The target is a bacterial acyl carrier protein.

Target sequence: MNRDAIFDVLVGHTREILPELGDRQIRSEDRLADLGANSVDRAEIVMLTLESLSLRLPLVETSGPNNLGELADLLHARLQHA

Starting antibody Fv, numbered sequentially along each chain: VH: QVQLQESGPGLVKPSETLSLTCTVSGFSINLGLIHWVRQAPGKGLEWLGVILGGGKTFYNTPFTSRLTISVDTSKNQFSLKLSSVTAADTAVYYCARRSHGGLYHWGQGTLVTVSS VL: EIVLTQSPDFQSVTPKEKVTITCRASQSVSNRLHWYQQKPDQSPKLLIKHVSTLLSGIPSRFSGSGSGTDFTLTINSLEAEDAATYYCQQIYNGVATFGQGTKLEIK

The two are predicted to dock like this:
């Protein structure tokens, strides 16, 4: 699964957890906090994404990225080494 | 499949500490997002708190001084401790996992009775 | 603290009738409102997420509506197996709250 596909999965779960976003365009530079996610929402979005990717990765190891694009890059890199 | 199972002593004496574990199987243990909910006999559901994968917790306000939720990833277990219990703490205790926006996965629950 | 108040507390209903249960929040919860069904001696079951979206496997006779502070669960043609207690619930700002519950019994 390439990085863009991972980003699309991540965005899909973001919209599911934050229904008020509706059809707002979500870009790589967007931060979950700026989209209205608190720390519980972020944990759930990442958890759902890891589950969709069948990627076994502790949530603490996903805390480095500052935006959705960086998060997709991290997940892509971890899938390559899984 | 995510599966959750509560366990612990069914009887606790007043003023003591209630201690429960939630054993998780499937993909979710390394994700670490577990909620605790209780239900007194004949009463409604009461949310107690949540723990995230890094160990950060959020507690329902009335319980902040008595409640500790923790995780032991080496045992695939989450724990709940409630100190200074009274008869009002008699309830079925559930662990649950948020998915699909809500609490989708639930354990079967375990009854804890506070009695001398 | 957000308080969810359901109405009615209890309703005795005839099969095939339409049932309406309401949930009122003390302040806006946006669309982060969920509905659960709990049958006697069972764990709660998530029925409806985000106000109106049915979970997979939930019969289409269940529906949800509302926004902000006022929400409704509807069962359009009640079946005997729908006898249960129903809860609304919100998860907002890291805190979850349940309504007090509405018990449905079949006449």
């Amino acid at each position: 699964m390439n990085r863009d596909a991972i980003f699309d999965v991540l965005v899909g779960h973001t919209r599911e957890i934050l229904p008020e976003l509706g059809d707002r365009q979500i870009r790589s530079e967007d931060r979950l906090a700026d989209l209205g996610a608190n720390s519980v929402d972020r944990a759930e979005i990442v958890m759902l994404t890891l589950e969709s990717l069948s990627l076994r990765l502790p949530l603490v190891e996903t805390s480095g990225p500052n935006n959705l694009g960086e998060l997709a890059d991290l997940l892509h890199a971890r899938l390559q080494h899984a | 499949q995510v599966q959750l199972q509560e366990s612990g002593p069914g009887l606790v004496k007043p003023s003591e500490t209630l201690s429960l574990t939630c054993t998780v199987s499937g993909f979710s243990i390394n994700l670490g997002l577990i909620h605790w909910v209780r239900q007194a006999p004949g009463k409604g559901l009461e949310w107690l708190g949540v723990i995230l994968g890094g160990g950060k917790t959020f507690y329902n306000t009335p319980f902040t001084s008595r409640l500790t939720i923790s995780v032991d990833t080496s045992k695939n277990q989450f724990s709940l401790k409630l100190s200074s219990v009274t008869a009002a703490d008699t309830a079925v205790y559930y662990c649950a996992r948020r998915s699909h926006g809500g609490l989708y996965h639930w354990g079967q629950g375990t009854l804890v009775t506070v009695s001398s | 603290e957000i308080v969810l108040t359901q109405s009615p507390d209890f309703q005795s209903v005839t099969p095939k009738e339409k049932v309406t249960i309401t949930c009122r929040a003390s302040q806006s919860v946006s669309n982060r409102l969920h509905w659960y069904q709990q049958k006697p001696d069972q764990s709660p079951k998530l029925l409806i997420k985000h106000v109106s979206t049915l979970l997979s496997g939930i019969p289409s006779r269940f529906s949800g509506s509302g926004s902000g502070t006022d929400f409704t669960l509807t069962i359009n043609s009640l079946e005997a197996e729908d006898a249960a207690t129903y809860y609304c619930q919100q998860i907002y700002n890291g805190v979850a709250t349940f309504g007090q519950g509405t018990k449905l019994e079949i006449k």

All structures and binding outcomes here are computed rather than measured, and may be mistaken.

Trial 1. In predicted binding, is heavy-chain I29F + light-chain Y92N an improvement or a regression over the template (the best design so far, here the starting antibody)?

Prediction: Neither; it performs on par, and the template stays. Phenylalanine in CDR-H1 rests against target R56 just as isoleucine does. In CDR-L3, tyrosine has no lasting contact and asparagine only grazes target N38. Light-chain R32 gains a hydrogen bond to the target G36 backbone, without evident benefit.

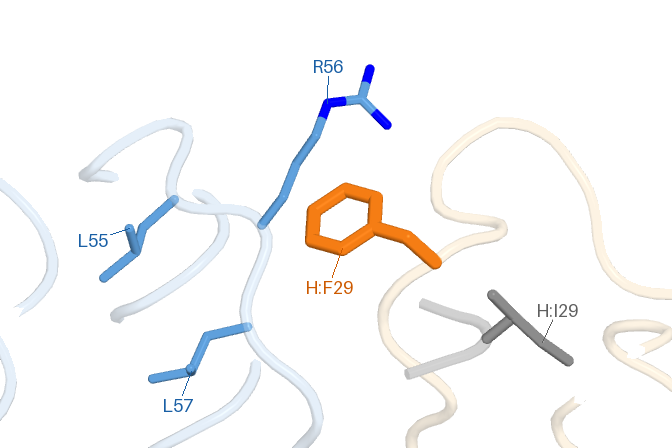
Heavy-chain I29F beside target L55, R56 and L57, with the old binder overlaid on the new pose (old side chain gray, new orange, target blue). Only one of the repeated predictions is pictured each time, with dashes for its possible hydrogen bonds; the text follows the consensus of the predictions, so the two can differ.

Trial 2. Would you expect light-chain S30T to destabilise the complex?

Prediction: No, stability likely stays the same, so serine remains. Both small hydroxyl side chains in CDR-L1 only brush target E20. The bond from light-chain R32 to the target G36 backbone appears here too.

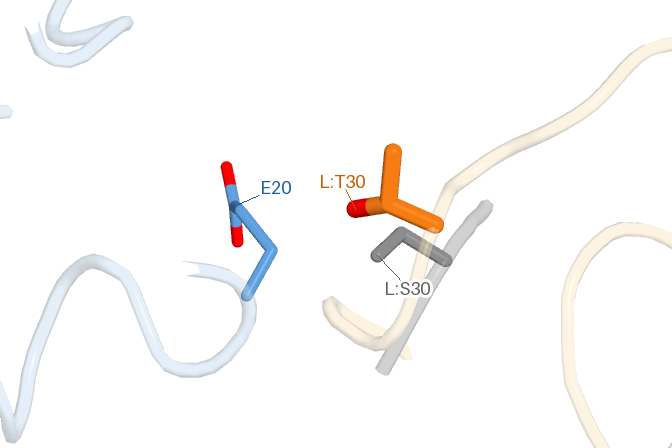
Light-chain S30T beside target E20.

Trial 3. Should heavy-chain L52W be expected to bind worse than the template?

Prediction: Yes, worse, and it is dropped. Leucine in CDR-H2 sits against target V40, whereas tryptophan meets A43 instead. The bulky ring may fit poorly, outweighing new contacts from heavy-chain G101 to target E16 and light-chain S30 to target E20.

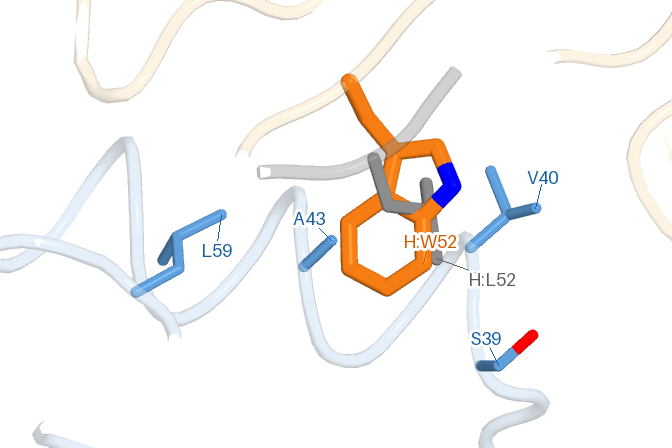
Heavy-chain L52W with target S39, V40, A43 and L59.

Trial 4. Does heavy-chain L31Y + light-chain N31L hurt predicted binding?

Prediction: No, it helps, and this becomes the template. In CDR-H1, leucine touches only target M47; tyrosine also reaches L50 and E51 and hydrogen-bonds to the L50 and L55 backbones. In CDR-L1, leucine keeps asparagine's contact with target P19 and adds E20, which light-chain S30 now also presses against. Broader packing plausibly helps, but neither mutation can be credited alone.

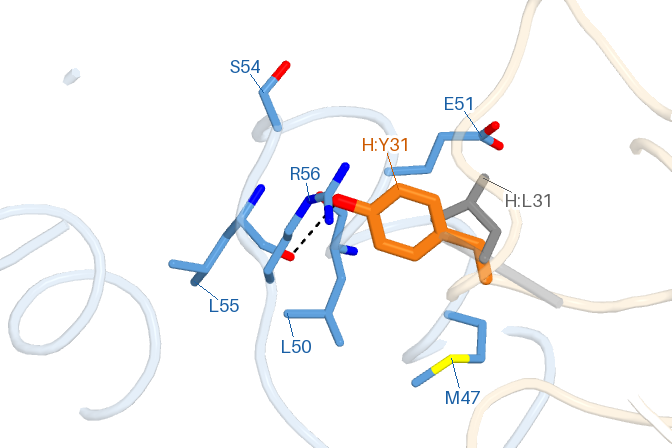
Heavy-chain L31Y with target M47, L50, E51 and S54 to R56, the old binder overlaid on the new pose.

Trial 5. Does light-chain G94D weaken modelled binding?

Prediction: No, it strengthens it and is kept. Glycine in CDR-L3 hardly reaches target V40. Aspartate nestles against target N38, S39 and V40, hydrogen-bonding to the S39 side chain and the S39 and V40 backbones. These begin a helix, where free backbone NH groups typically welcome a carboxylate. Such capping probably outweighs the hydrogen bonds lost from light-chain H50 to target E16 and light-chain N93 to target N38.

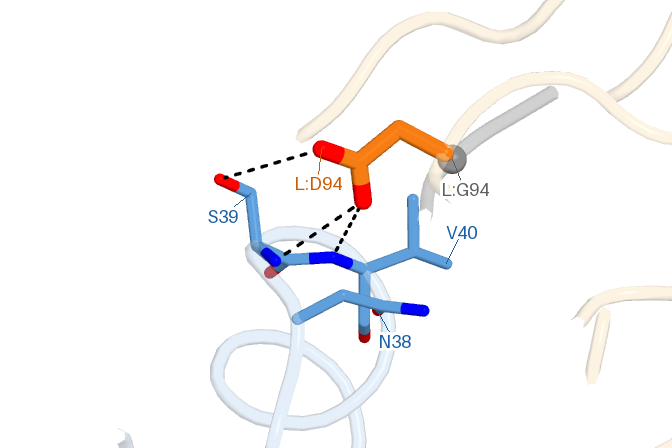
Light-chain G94D with target N38, S39 and V40, the old binder overlaid on the new pose.

Trial 6. How does heavy-chain L52D + G54D affect the computed favourability of binding?

Prediction: It goes up, and both CDR-H2 mutations join the template. Position 52 trades target S39, V40 and A43 for L59. At 54, glycine only skims target V60, while aspartate lies against P58 and L59 and hydrogen-bonds to the L59 and V60 backbones, possibly capping another helix. Heavy-chain N30 also gains a hydrogen bond to the target L57 backbone. Each mutation's share is unknown.

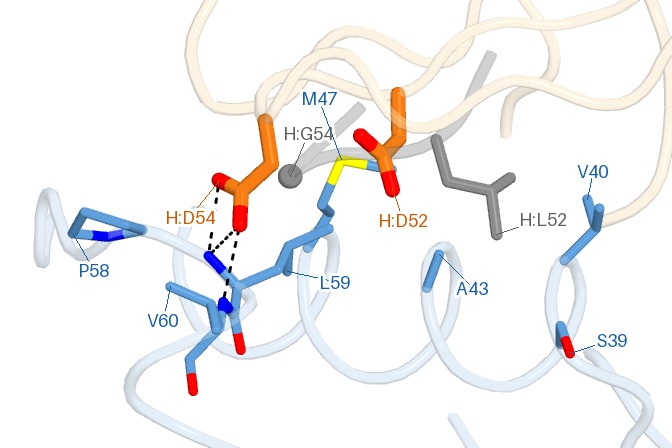
Heavy-chain L52D + G54D with target S39, V40, A43, M47 and P58 to V60.

Trial 7. Is heavy-chain F58I an improvement or a regression in predicted binding?

Prediction: Neither, so the template stands. Phenylalanine in CDR-H2 covers target S39 and V40, which the smaller isoleucine scarcely reaches, and light-chain D94 loses some of its hold on them. The ring appears dispensable.

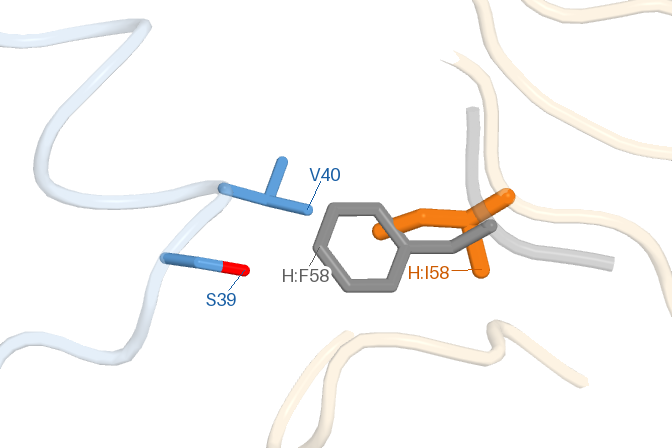
Heavy-chain F58I beside target S39 and V40.

Trial 8. Would you expect light-chain S30Y + H50N to destabilise the complex?

Prediction: Yes, it is likely destabilised, and the pair is discarded. Tyrosine still touches target E20 but lacks serine's hydrogen bond to it. In CDR-L2, asparagine keeps histidine's contact with target P19, loses I17 and bonds to the E16 backbone. Either loss could matter, as could reduced packing between light-chain R32 and target E20.

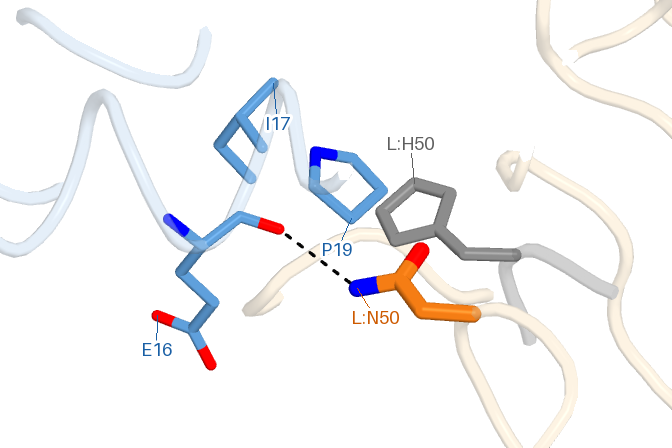
Light-chain H50N with target E16, I17 and P19.

Trial 9. Should heavy-chain Y31R + R98Y be expected to bind worse than the template?

Prediction: Yes, worse, so neither is kept. Arginine at 31 retains target L50 and the L55 backbone bond, but swaps packing on E51 and L55 for M47. In CDR-H3, tyrosine at 98 touches target E44 without arginine's salt bridges to D41 and E44. Heavy-chain R97 also loses its bridge to target E51. Lost charge pairing is a plausible cause.

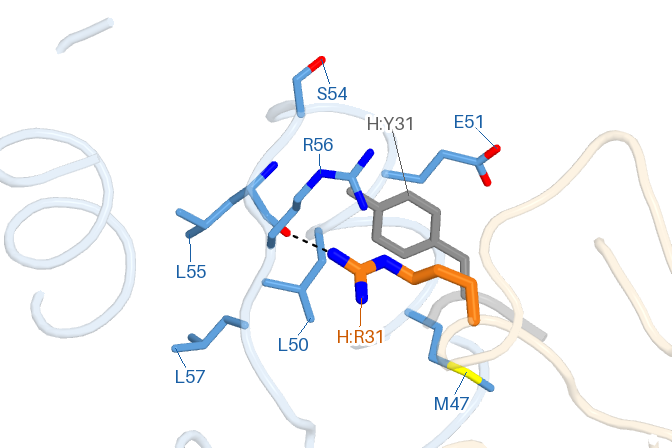
Heavy-chain Y31R with target M47, L50, E51 and S54 to L57.

Trial 10. Does heavy-chain S28D + light-chain L31N hurt predicted binding?

Prediction: Yes, it hurts, and the template stays. In CDR-H1, aspartate turns serine's hydrogen bond with target R56 into a salt bridge, while nearby heavy-chain N30 loses its bond to target L57. The light-chain reversion to asparagine keeps target P19 but gives up E20. The new bridge apparently cannot offset the losses.

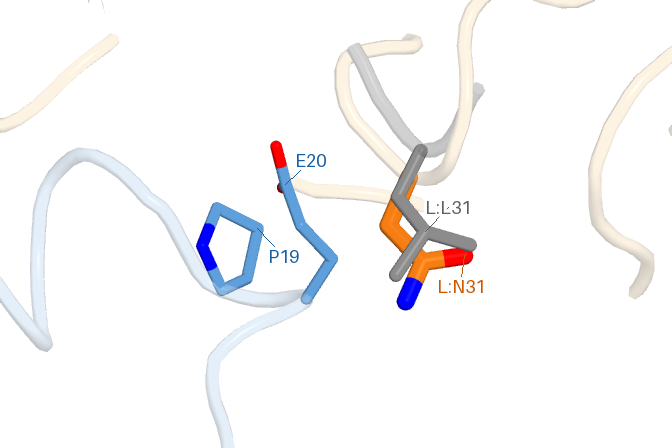
Light-chain L31N beside target P19 and E20.

Trial 11. Does heavy-chain G32K + S99M weaken modelled binding?

Prediction: Yes, greatly, and the pair is rejected. Glycine in CDR-H1 grazes target M47, whereas lysine forms a salt bridge with E51. Methionine in CDR-H3, like serine, makes only glancing contacts. Heavy-chain N30 loses its bond to target L57, and heavy-chain H100 leaves target L48. These changes hardly explain so large a drop; replacing glycine may strain the loop.

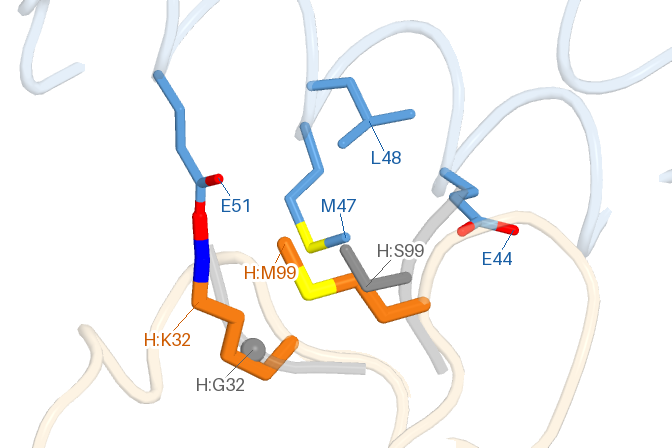
Heavy-chain G32K + S99M with target E44, M47, L48 and E51.

Trial 12. How does heavy-chain F58I + light-chain N93T affect the computed favourability of binding?

Prediction: It goes up, and both are carried forward. Isoleucine again loosens contact with target S39 and V40, while threonine in CDR-L3, like asparagine, only brushes target N38. Since F58I alone is neutral on this template, N93T seems to make the difference, alone or in combination. It may adjust the loop, as the light-chain I91 backbone gains a hydrogen bond to target N38.

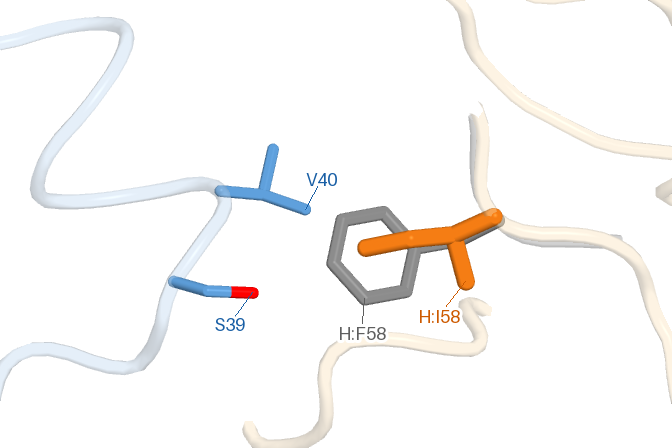
Heavy-chain F58I with target S39 and V40.

Trial 13. Is light-chain L31Y + Y92K an improvement or a regression in predicted binding?

Prediction: Neither; it matches the template and is not adopted. Tyrosine at 31 covers target P19 and E20 as leucine does. Position 92 bonds to target N38 through its backbone before and after, which probably explains its tolerance of different side chains.

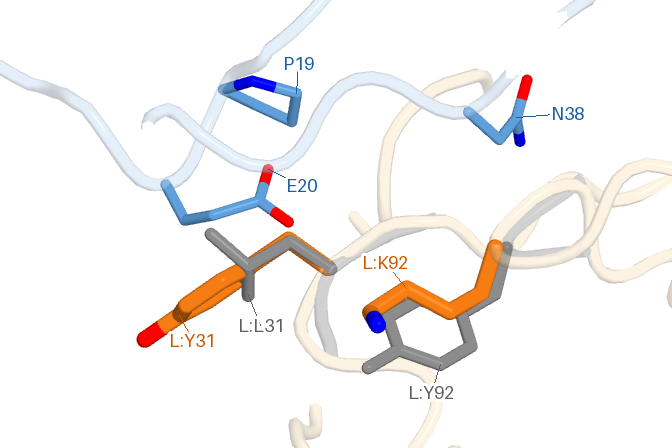
Light-chain L31Y + Y92K with target P19, E20 and N38.

Trial 14. Would you expect heavy-chain R98T + light-chain D94F to destabilise the complex?

Prediction: Yes, it is likely destabilised, so both are dropped. Threonine scarcely reaches target E44 and forfeits arginine's bridges to D41 and E44. Phenylalanine only skims target N38 to V40 and loses aspartate's hydrogen bonds to S39. Either missing polar anchor could be responsible.

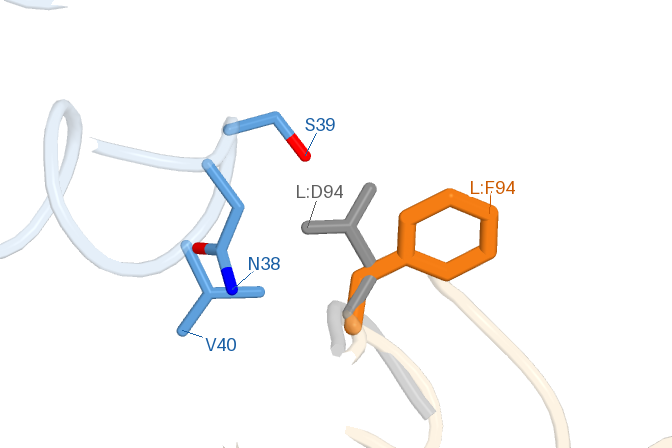
Light-chain D94F with target N38, S39 and V40.

Trial 15. Should heavy-chain D54L + light-chain D94H be expected to bind worse than the template?

Prediction: Yes, worse, and both aspartates stay. Leucine touches target L59 and V60 but cannot reproduce aspartate's bonds to their backbones. Histidine keeps only target N38, losing V40 and the bonds to S39. This fits the helix-capping interpretation, though the effects are not separated.

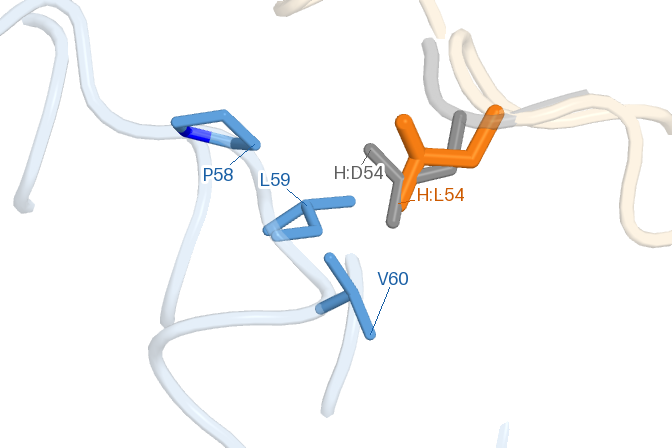
Heavy-chain D54L with target P58, L59 and V60.

Trial 16. Does heavy-chain R97K + R98Y hurt predicted binding?

Prediction: Yes, it hurts, so both CDR-H3 arginines remain. Lysine keeps the charge yet loses the bridge to target E51 and finds no stable partner. Tyrosine preserves packing against target V40 and E44 but not the bridges to D41 and E44. Arginine's reach may matter alongside its charge.

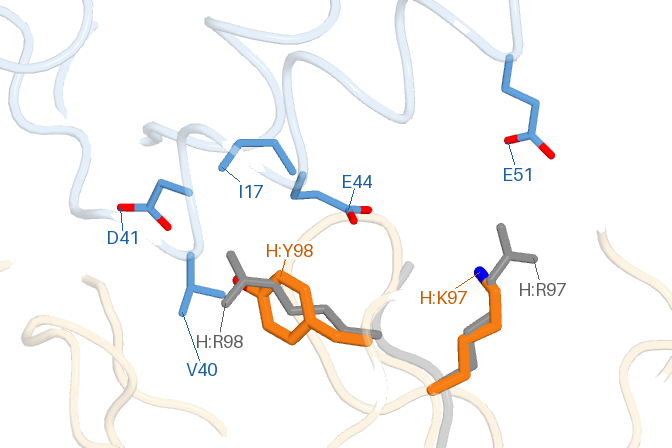
Heavy-chain R97K + R98Y with target I17, V40, D41, E44 and E51.

Trial 17. Does heavy-chain L33N weaken modelled binding?

Prediction: Yes, severely, and leucine is retained. This CDR-H1 leucine spans target V40, E44 and M47 along one helix face, while asparagine holds only M47. Heavy-chain N30 and light-chain I91 also lose their hydrogen bonds to the target. A polar amide probably suits this packing site poorly.

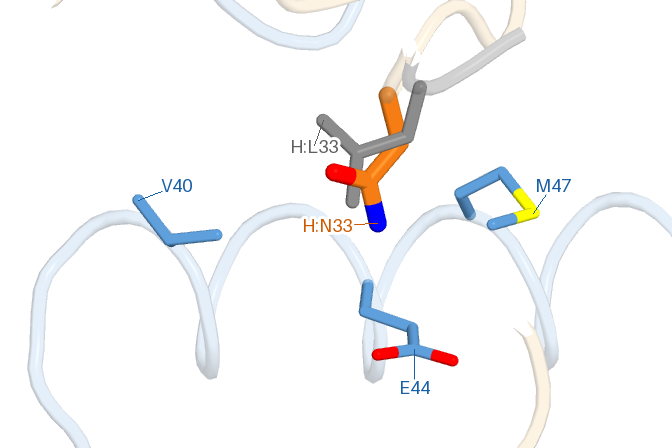
Heavy-chain L33N with target V40, E44 and M47.

Trial 18. How does heavy-chain Y31H + S99R affect the computed favourability of binding?

Prediction: It is essentially unaffected, and the template stands. Histidine touches target M47 and L50 but loses tyrosine's contacts with E51 and L55, including the backbone bond. At 99, serine only grazes target E44, whereas arginine forms a salt bridge with E51. Gain and loss may cancel.

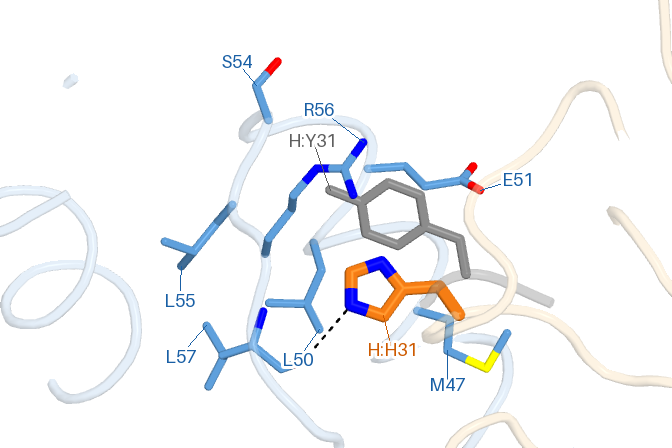
Heavy-chain Y31H with target M47, L50, E51 and S54 to L57.

The best design comes from trial 12 and is predicted to bind far better than the start, with a confidently modelled interface. It carries heavy-chain L31Y + L52D + G54D + F58I and light-chain N31L + N93T + G94D.

Final sequence: VH: QVQLQESGPGLVKPSETLSLTCTVSGFSINYGLIHWVRQAPGKGLEWLGVIDGDGKTIYNTPFTSRLTISVDTSKNQFSLKLSSVTAADTAVYYCARRSHGGLYHWGQGTLVTVSS VL: EIVLTQSPDFQSVTPKEKVTITCRASQSVSLRLHWYQQKPDQSPKLLIKHVSTLLSGIPSRFSGSGSGTDFTLTINSLEAEDAATYYCQQIYTDVATFGQGTKLEIK

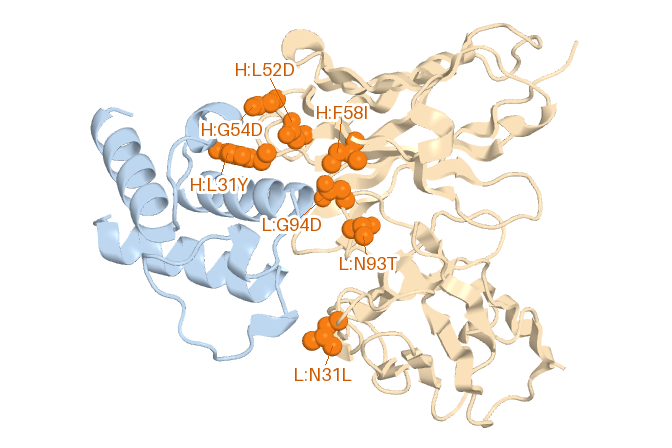
The whole final complex, with the target pale blue, the binder pale orange and side chains that differ from the start as orange spheres.

Against this target, the predictions favor hydrophobic packing surrounded by well-placed charges. The clearest single-mutation evidence supports leucine at heavy-chain 33, against target V40, E44 and M47, and aspartate at light-chain 94, where the target helix starts at S39. Heavy-chain D54, introduced with D52, appears to cap target L59 and V60 similarly.

Target acids are met by basic residues: heavy-chain R97 pairs with E51, heavy-chain R98 with D41 and E44, light-chain R32 with E20 and D41, and light-chain K49 with E16, although the last two are never varied. The predictions also favor heavy-chain Y31 near target L50 and L55, together with leucine or tyrosine at light-chain 31 over target P19 and E20, and light-chain T93 alongside heavy-chain I58. Light-chain 92 tolerates change.

They disfavor asparagine at heavy-chain 33, tryptophan at heavy-chain 52, heavy-chain G32K + S99M, light-chain S30Y + H50N, and combinations that remove the CDR-H3 arginines or the capping aspartates. An added salt bridge does not by itself ensure better predicted binding when existing contacts are lost.